Q: What is the target?

A: It is an Impact N-terminal domain-containing protein from Saccharomycetales yeasts, possibly just one domain of it. The binder is a nanobody.

Q: Here is the target sequence: MNESELLVDRKSKFQGRCCTLTNRTKIDEILQNLLENDKRVRKASHPHMYAWRIGATEQGSSDNGENGAGQRLLTLLHQANVVNVLVIVTRWYGGIPLGSSRFRHISSTAVASLKKGGFLP

And here is the starting nanobody: QVQLQESGGGLVQAGGSLTLSCAVSGLTSSNYAIGWFRQAPGKEREFVAAIDLSLKLPYYTDSVKGRFTISRDNAKNTVFLQMNSLKPEDTAVYYCAAERLENNYFSASPDYFSYWGQGTQVTVSS

Backbone model:
């Protein structure tokens, strides 16, 4: 999976990941493998906020407990015209509320992972 | 109950334009996708365009992209399909369809949609 650098703000941490996705039934397997292979992700407050698109014809998202995160990520994929992708953001809550900054960090780490994966220039 | 009624079909010459309307009633929230499908004789029903009412994002099949525009009249619960540069291969019965969005899931498959209109005929002559 393509990973962003870790973003740190007021002790909260964010990391984006993405991979190619051509079959939505693989999402649960990908998420399970992420949790099994990375103990830091297992300890995250929000291990896998995600969105995905397969072609222009199928899509979905998950907030993973961060209200609005999935919608933000799905809108990002749509506006950038990125398809055949699953994008995932992990957050470790640092104890200080970030307000709207958390959505900027969710978006920026997602974009960074998509650039590393070649889905964005 | 969600109910859908199409209008605006008819006969048009190739290169012409038509606007289809779908009057929608019975929505319990903005968490719906409203879409257009079409079925030509002897063919399966195929996706044309949809709009996610929550995200306000349009979707198009490749063959209509740049020619068709889906839009919504917020005040009247009406979804429009503007069809420009029409071709004989656009000839079909056009159906409006709706489905409730869960976890922002959307699929362009006819099997995904639970609510359907009766259809309106569009005929494009050469």
């Amino acid at each position: 999976m393509n990973e962003s650098e870790l973003l740190v703000d007021r002790k909260s941490k964010f990391q984006g990941r993405c991979c190619t996705l051509t079959n939505r039934t693989k999402i649960d397997e990908i998420l399970q493998n992420l949790l099994e292979n990375d103990k830091r992700v297992r300890k995250a407050s929000h291990p896998h906020m995600y969105a995905w698109r397969i072609g222009a014809t199928e899509q979905g998202s998950s907030d993973n407990g961060e209200n609005g995160a999935g919608q933000r990520l799905l809108t990002l994929l749509h506006q950038a015209n990125v398809v055949n992708v699953l994008v995932i953001v992990t957050r470790w809550y640092g104890g200080i509320p970030l307000g709207s900054s958390r959505f900027r960090h969710i978006s920026s780490t997602a974009v960074a992972s998509l650039k590393k994966g070649g889905f964005l220039p | 109950q969600v109910q859908l009624q199409e209008s605006g079909g008819g006969l048009v010459q190739a290169g012409g334009s038509l606007t289809l309307s779908c009057a929608v009633s019975g929505l319990t929230s903005s968490n719906y996708a409203i879409g257009w499908f079409r079925q030509a004789p002897g063919k399966e029903r195929e996706f044309v365009a949809a709009i996610d009412l929550s995200l306000k994002l349009p979707y198009y099949t490749d063959s209509v992209k740049g020619r068709f525009t889906i839009s919504r009249d917020n005040a009247k619960n009406t979804v429009f399909l503007q069809m420009n540069s029409l071709k004989p291969e656009d000839t079909a019965v056009y159906y409006c369809a709706a489905e409730r969005l869960e976890n922002n899931y959307f699929s362009a498959s006819p099997d995904y949609f639970s609510y359907w209109g009766q259809g309106t005929q569009v005929t494009v002559s050469s």

Where on the target is the site?

A: It spans strand residues Trp52 and Glu58 through Ser61, loop residues Ala56 and Thr57, and helix residues Arg24, Gln71, Leu74, Thr75 and His78. Numbering runs sequentially along each chain, without an antibody scheme. All structures and binding changes here come from a model's predictions, and none is measured.

Q: What does F106M+S107T+F113W do to the starting nanobody?

A: Predicted binding is improved, and this becomes the working design. The model cannot place the starting nanobody with confidence, but now Met106 in CDR3 lies against target Gln59, and their backbones hydrogen-bond, as at the edge of a sheet. Binder Thr107 only grazes target Thr57 and Glu58, and Trp113 has no consistent contact. This mutant alone cannot apportion the credit.

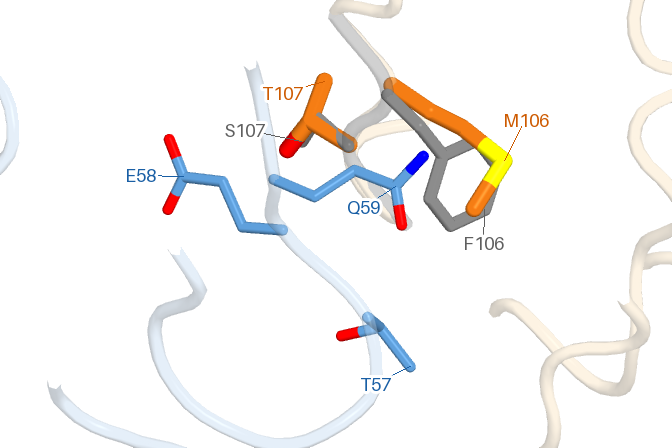
F106M and S107T near target Thr57, Glu58 and Gln59, with old side chains gray, new ones orange and target residues blue. Each close-up shows one of several predicted models, with close polar atoms joined by dashes; only those that persist from model to model count as bonds in the text.

Q: What about L57Q+N103S+M106L+A108Y?

A: This mutant is far less likely to bind, by the model, and has no reliable pose. In the working design, CDR2's Leu57 rests on target His78, while the backbones of CDR3 residues 103, 106 and 108 bond to target Ser61, Gln59 and Thr57. New side chains could disturb that pairing, or the polar glutamine could suit His78 poorly. The edits are dropped.

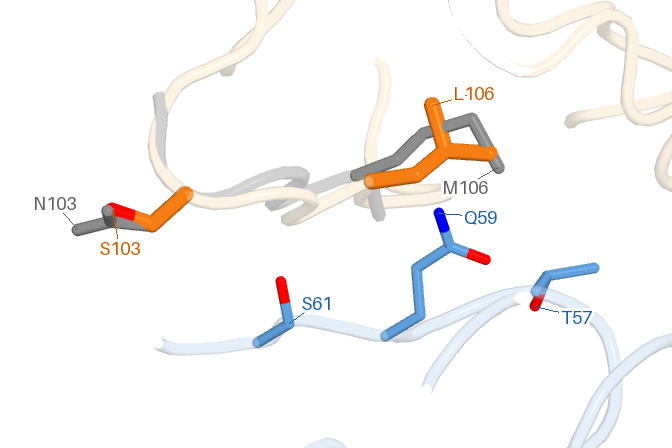
M106L and N103S, laid onto the earlier design's pose, with target Thr57, Gln59 and Ser61.

Q: How does D52M fare?

A: It is computed to be favorable and is kept. Asp52 in CDR2 merely brushes target Gln59, whereas methionine packs against target Leu74. A flexible, nonpolar side chain probably suits that leucine better than a short, charged one.

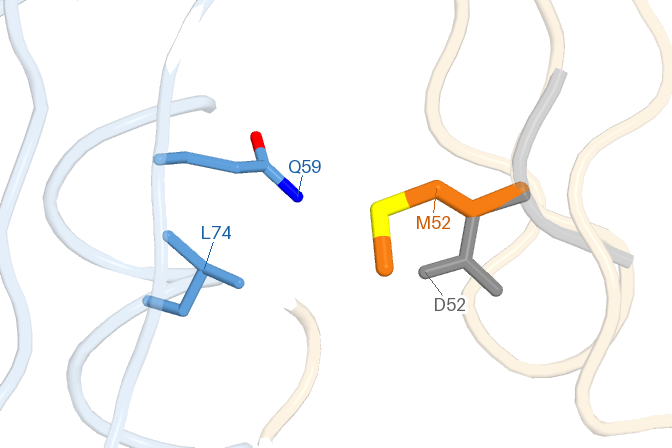
D52M with target Gln59 and Leu74.

Q: And E99M?

A: It is predicted to be beneficial and joins the working design. Neither glutamate nor methionine at this CDR3 position keeps in touch with the target, so contacts do not explain the gain. An effect on the loop's shape or charge is possible.

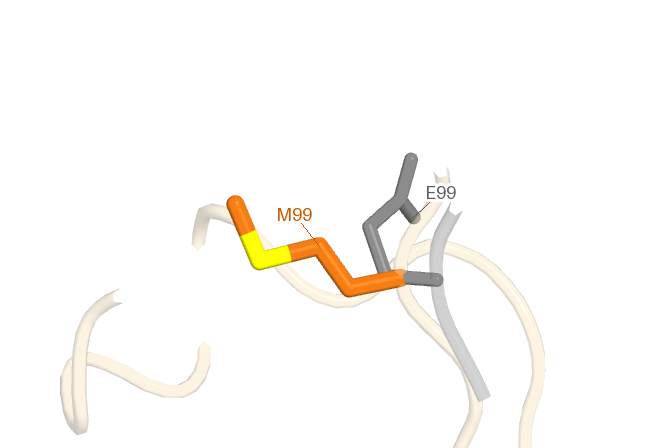
E99M, with no target residue close enough to be drawn.

Q: What happens with Y105F?

A: Predicted binding is improved, so the edit stays. Tyr105 in CDR3 hydrogen-bonds to target Arg24 and Glu58 and lies against both, as well as Trp52. Phenylalanine retains only the packing on Arg24 and Trp52, and binder Ala108 also loses its backbone bond to target Thr57. The ring seems to be what matters, and the hydroxyl's bonds may not repay the cost of taking it out of water.

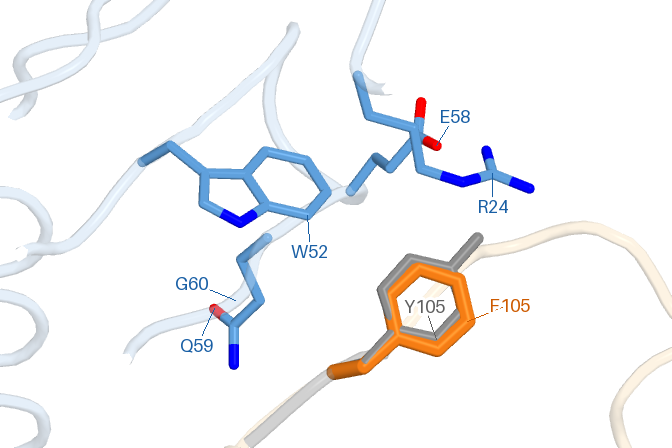
Y105F with target Arg24, Trp52 and Glu58 through Gly60.

Q: What is the effect of L55G?

A: It is computed to be unfavorable, and the leucine stays. Leu55 in CDR2 leans on target Gln71, a contact that glycine, with no side chain, loses. Binder Asn104 gains a hydrogen bond to Gln71, but this apparently does not make up for the lost packing or a looser loop.

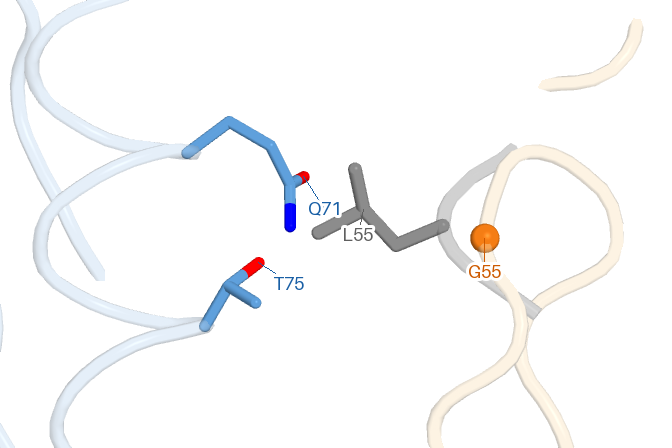
L55G with target Gln71 and Thr75.

Q: How about M52L+L55Y+P58L+F105N?

A: Predicted binding is sharply reduced, with no dependable pose, and none of these is kept. The edits alter Met52 on target Leu74, Leu55 on target Gln71, and Pro58, whose backbone bonds to target His78. They also replace the ring lying on target Arg24 and Trp52 with a small polar amide. That is a plausible cause, though it cannot be separated from the others.

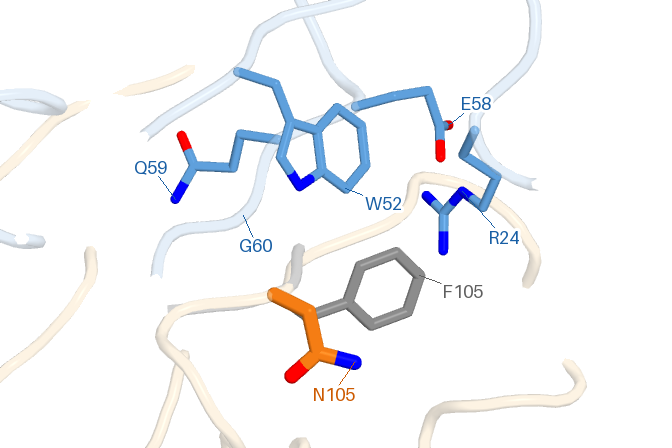
F105N with target Arg24, Trp52 and Glu58 through Gly60.

Q: What does N103D do?

A: The mutant is less likely to bind, by the model, so Asn103 remains. Both residues make the same backbone-to-backbone bond with target Ser61, which leaves the drop unexplained by contacts. Since they are nearly the same shape, the added negative charge may be responsible.

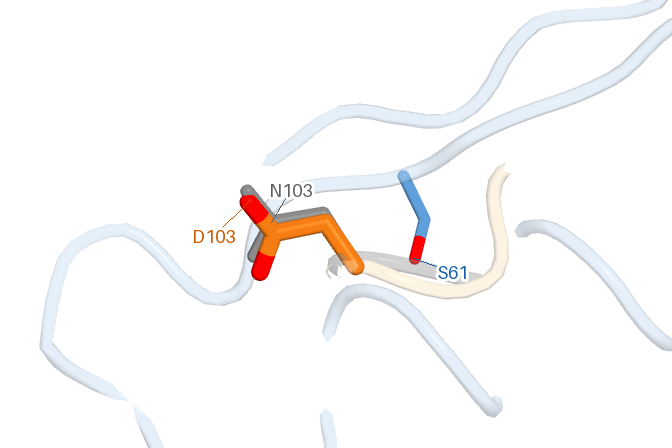
N103D with target Ser61.

Q: And A108L?

A: It is predicted to be strongly deleterious and is discarded. Ala108 in CDR3 hardly reaches target Thr57, while leucine packs against it and forms a backbone bond. However, framework Phe47 loses its own packing on Thr57, and binder Asn104 loses its backbone bond to target Gln59. The bulkier residue seems to make its contacts by displacing more useful ones.

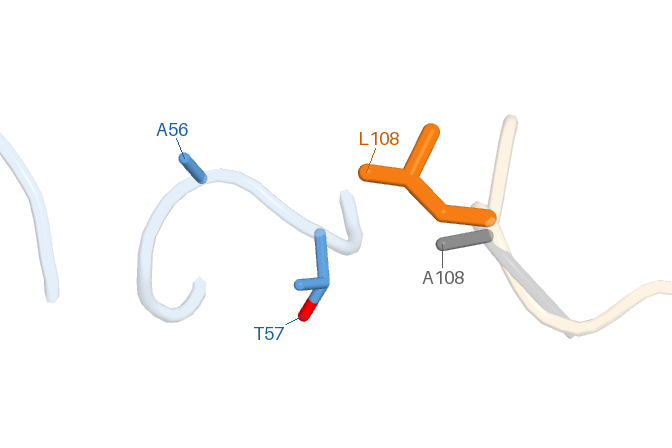
A108L with target Ala56 and Thr57.

Q: What comes of L55S+Y59D+N103R+N104D?

A: The combination is computed to be highly unfavorable, the pose becomes uncertain, and the working design stands. Binder Tyr59, in CDR2, normally hydrogen-bonds to target Gln59 and packs on it and His78. Binder Asn104 bonds to target Gln59 and Ser61 and touches Leu74. Putting charges at both positions and at 103, while shortening Leu55, offers several possible causes.

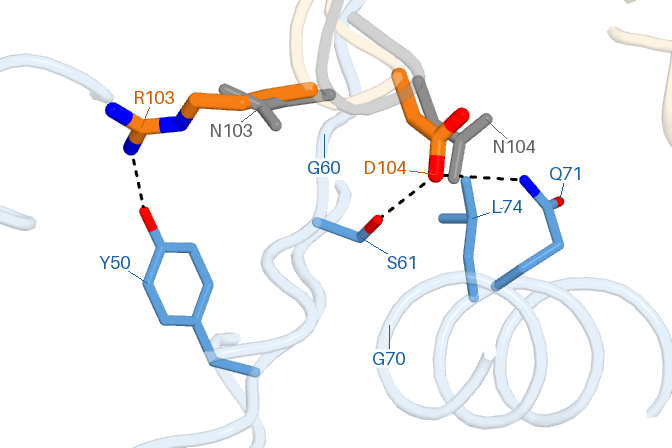
N104D and N103R with target Tyr50, Gly60, Ser61, Gly70, Gln71 and Leu74.

Q: What about N104S?

A: Predicted binding is essentially unchanged, and Asn104 is retained. Serine preserves the backbone bond to target Gln59 and the hydrogen bond to Ser61 but gives up the packing on Leu74. That packing appears dispensable here, provided a small polar residue maintains the bonds.

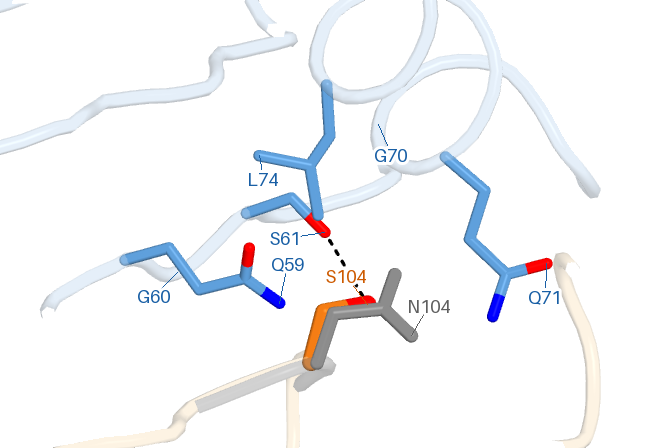
N104S with target Gln59 through Ser61, Gly70, Gln71 and Leu74.

Q: How does S30D+K56G+P58T+E102V turn out?

A: This mutant is more likely to bind, by the model, and becomes the working design. Binder positions 30 in CDR1, 56 in CDR2 and 102 in CDR3 have no lasting target contact before or after. Binder Thr58 keeps proline's backbone bond to target His78, and Asn103 gains a further backbone hydrogen bond with target Ser61. The loops may settle more comfortably, but no single edit can be credited.

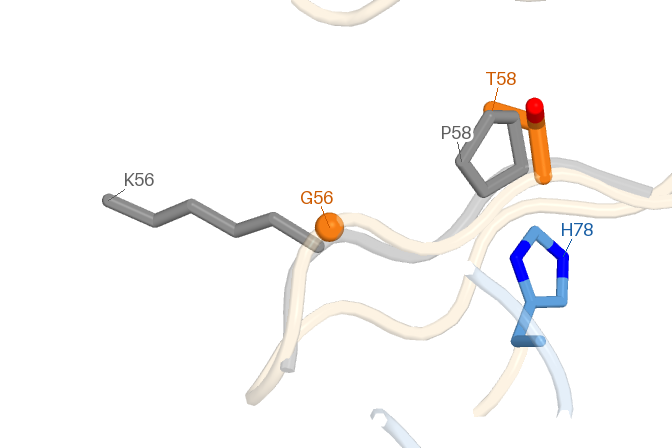
P58T and K56G with target His78.

Q: What does M106F do?

A: It is predicted to be strongly deleterious, so Met106 stays. Phenylalanine, the starting residue, also packs on target Thr57 and Gln59 and pairs with the Gln59 backbone. Binder Ala108 gains packing and a backbone bond with Thr57, while Asn103 loses its recently gained bond to target Ser61. These changes hardly account for so large a drop, but a rigid ring may shift CDR3 along the strand where methionine can adapt.

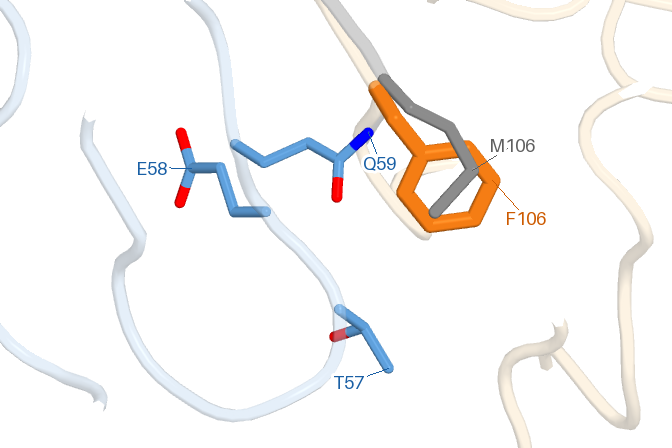
M106F with target Thr57, Glu58 and Gln59.

Q: And Y59N+N103R+F105Y+T107L?

A: Predicted binding is greatly reduced, the model finds no convincing pose, and the edits are set aside. Binder position 59 loses the ring that covers target Gln59 and His78, and a long, charged arginine replaces the asparagine paired with target Ser61. Position 105 regains the less favored tyrosine, and 107 grows beside target Thr57 and Glu58. Any of these could contribute.

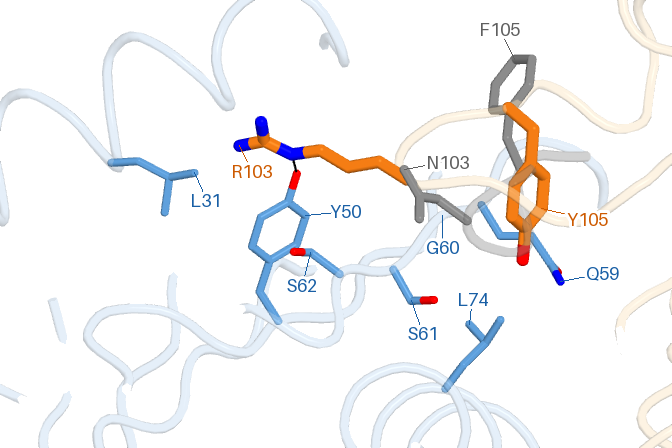
F105Y and N103R with target Tyr50, Gln59 through Ser62 and Leu74.

Q: What is the result of L55E+T58A+Y59F+N103Q?

A: It is computed to be unfavorable and is not carried forward. Binder Glu55 still packs on target Gln71, and Phe59 on target Gln59 and His78, but without a hydroxyl Phe59 loses the hydrogen bond to Gln59. Binder Ala58 no longer bonds to His78, and Gln103 holds target Ser61 only backbone to backbone. Together these losses may outweigh a new bond from binder Asn104 to Gln71.

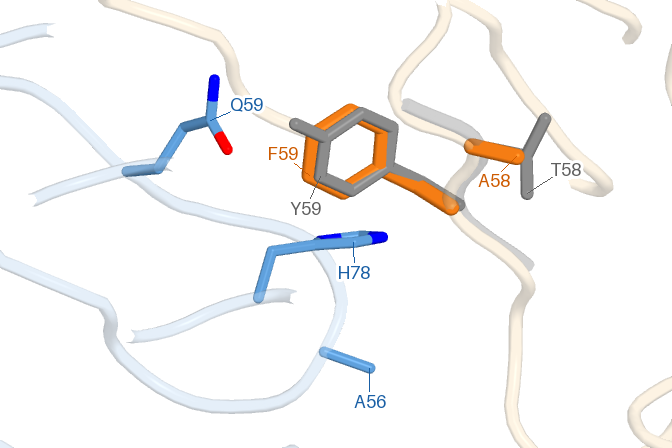
Y59F and T58A with target Ala56, Gln59 and His78.

Q: How about D30N+S109D+D111S?

A: It is predicted to be neutral, and the working design stays as it is. These CDR1 and CDR3 positions make no regular contact with the target in either form, which may be why rearranging their charges matters little.

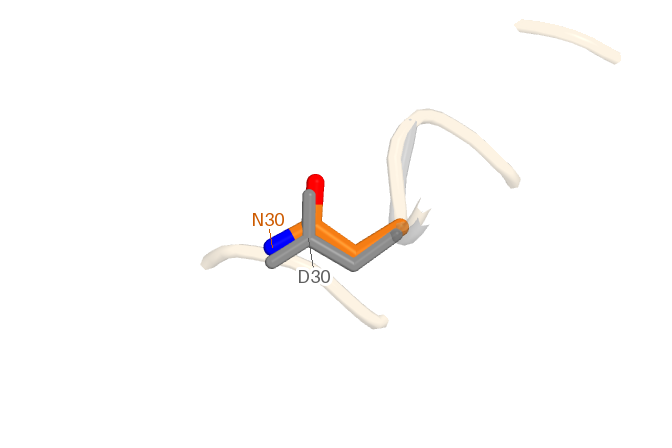
D30N, with no target residue near enough to be shown.

Q: Which design is best overall?

A: The one carrying S30D+D52M+K56G+P58T+E99M+E102V+Y105F+F106M+S107T+F113W. It is far more likely to bind than the start, by the model, and its interface is predicted with confidence.

Its sequence is: QVQLQESGGGLVQAGGSLTLSCAVSGLTSDNYAIGWFRQAPGKEREFVAAIMLSLGLTYYTDSVKGRFTISRDNAKNTVFLQMNSLKPEDTAVYYCAAMRLVNNFMTASPDYWSYWGQGTQVTVSS

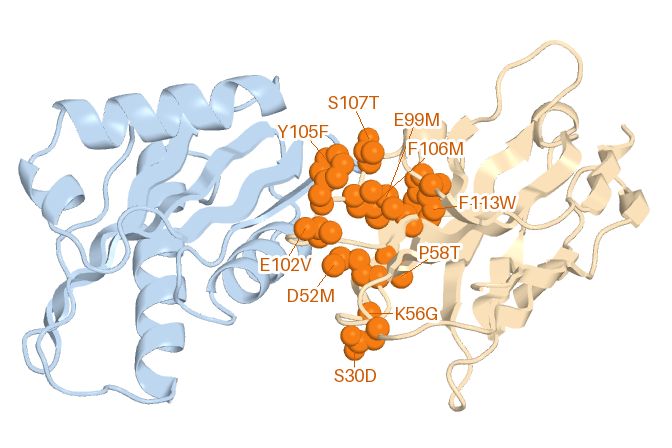
The whole final complex, with the target pale blue, the binder pale orange and side chains that differ from the start as orange spheres.

Q: What does this target want from a binder?

A: The predictions favor a CDR3 that pairs through its backbone with the target strand at Gln59 and Ser61. That works best with neutral Asn103, a small polar asparagine or serine at 104, and flexible Met106. The plain ring of Phe105 covers target Arg24 and Trp52, while binder Tyr112 hydrogen-bonds to Arg24. A small Ala108 appears to leave framework Phe47 room against target Thr57.

In CDR2, the predictions favor nonpolar side chains along the target helix: Met52 on Leu74, Leu55 on Gln71 and Leu57 on His78. Binder Thr58 adds a backbone bond to His78, and Tyr59 spans target Gln59 and His78, although the roles of 57, 58 and 59 are not tested singly.

The model disfavors aspartate at binder positions 52 and 103, glycine at 55, tyrosine at 105, phenylalanine at 106 and leucine at 108. Here an added contact can come with lower predicted binding, especially when it disturbs the pairing with the target strand.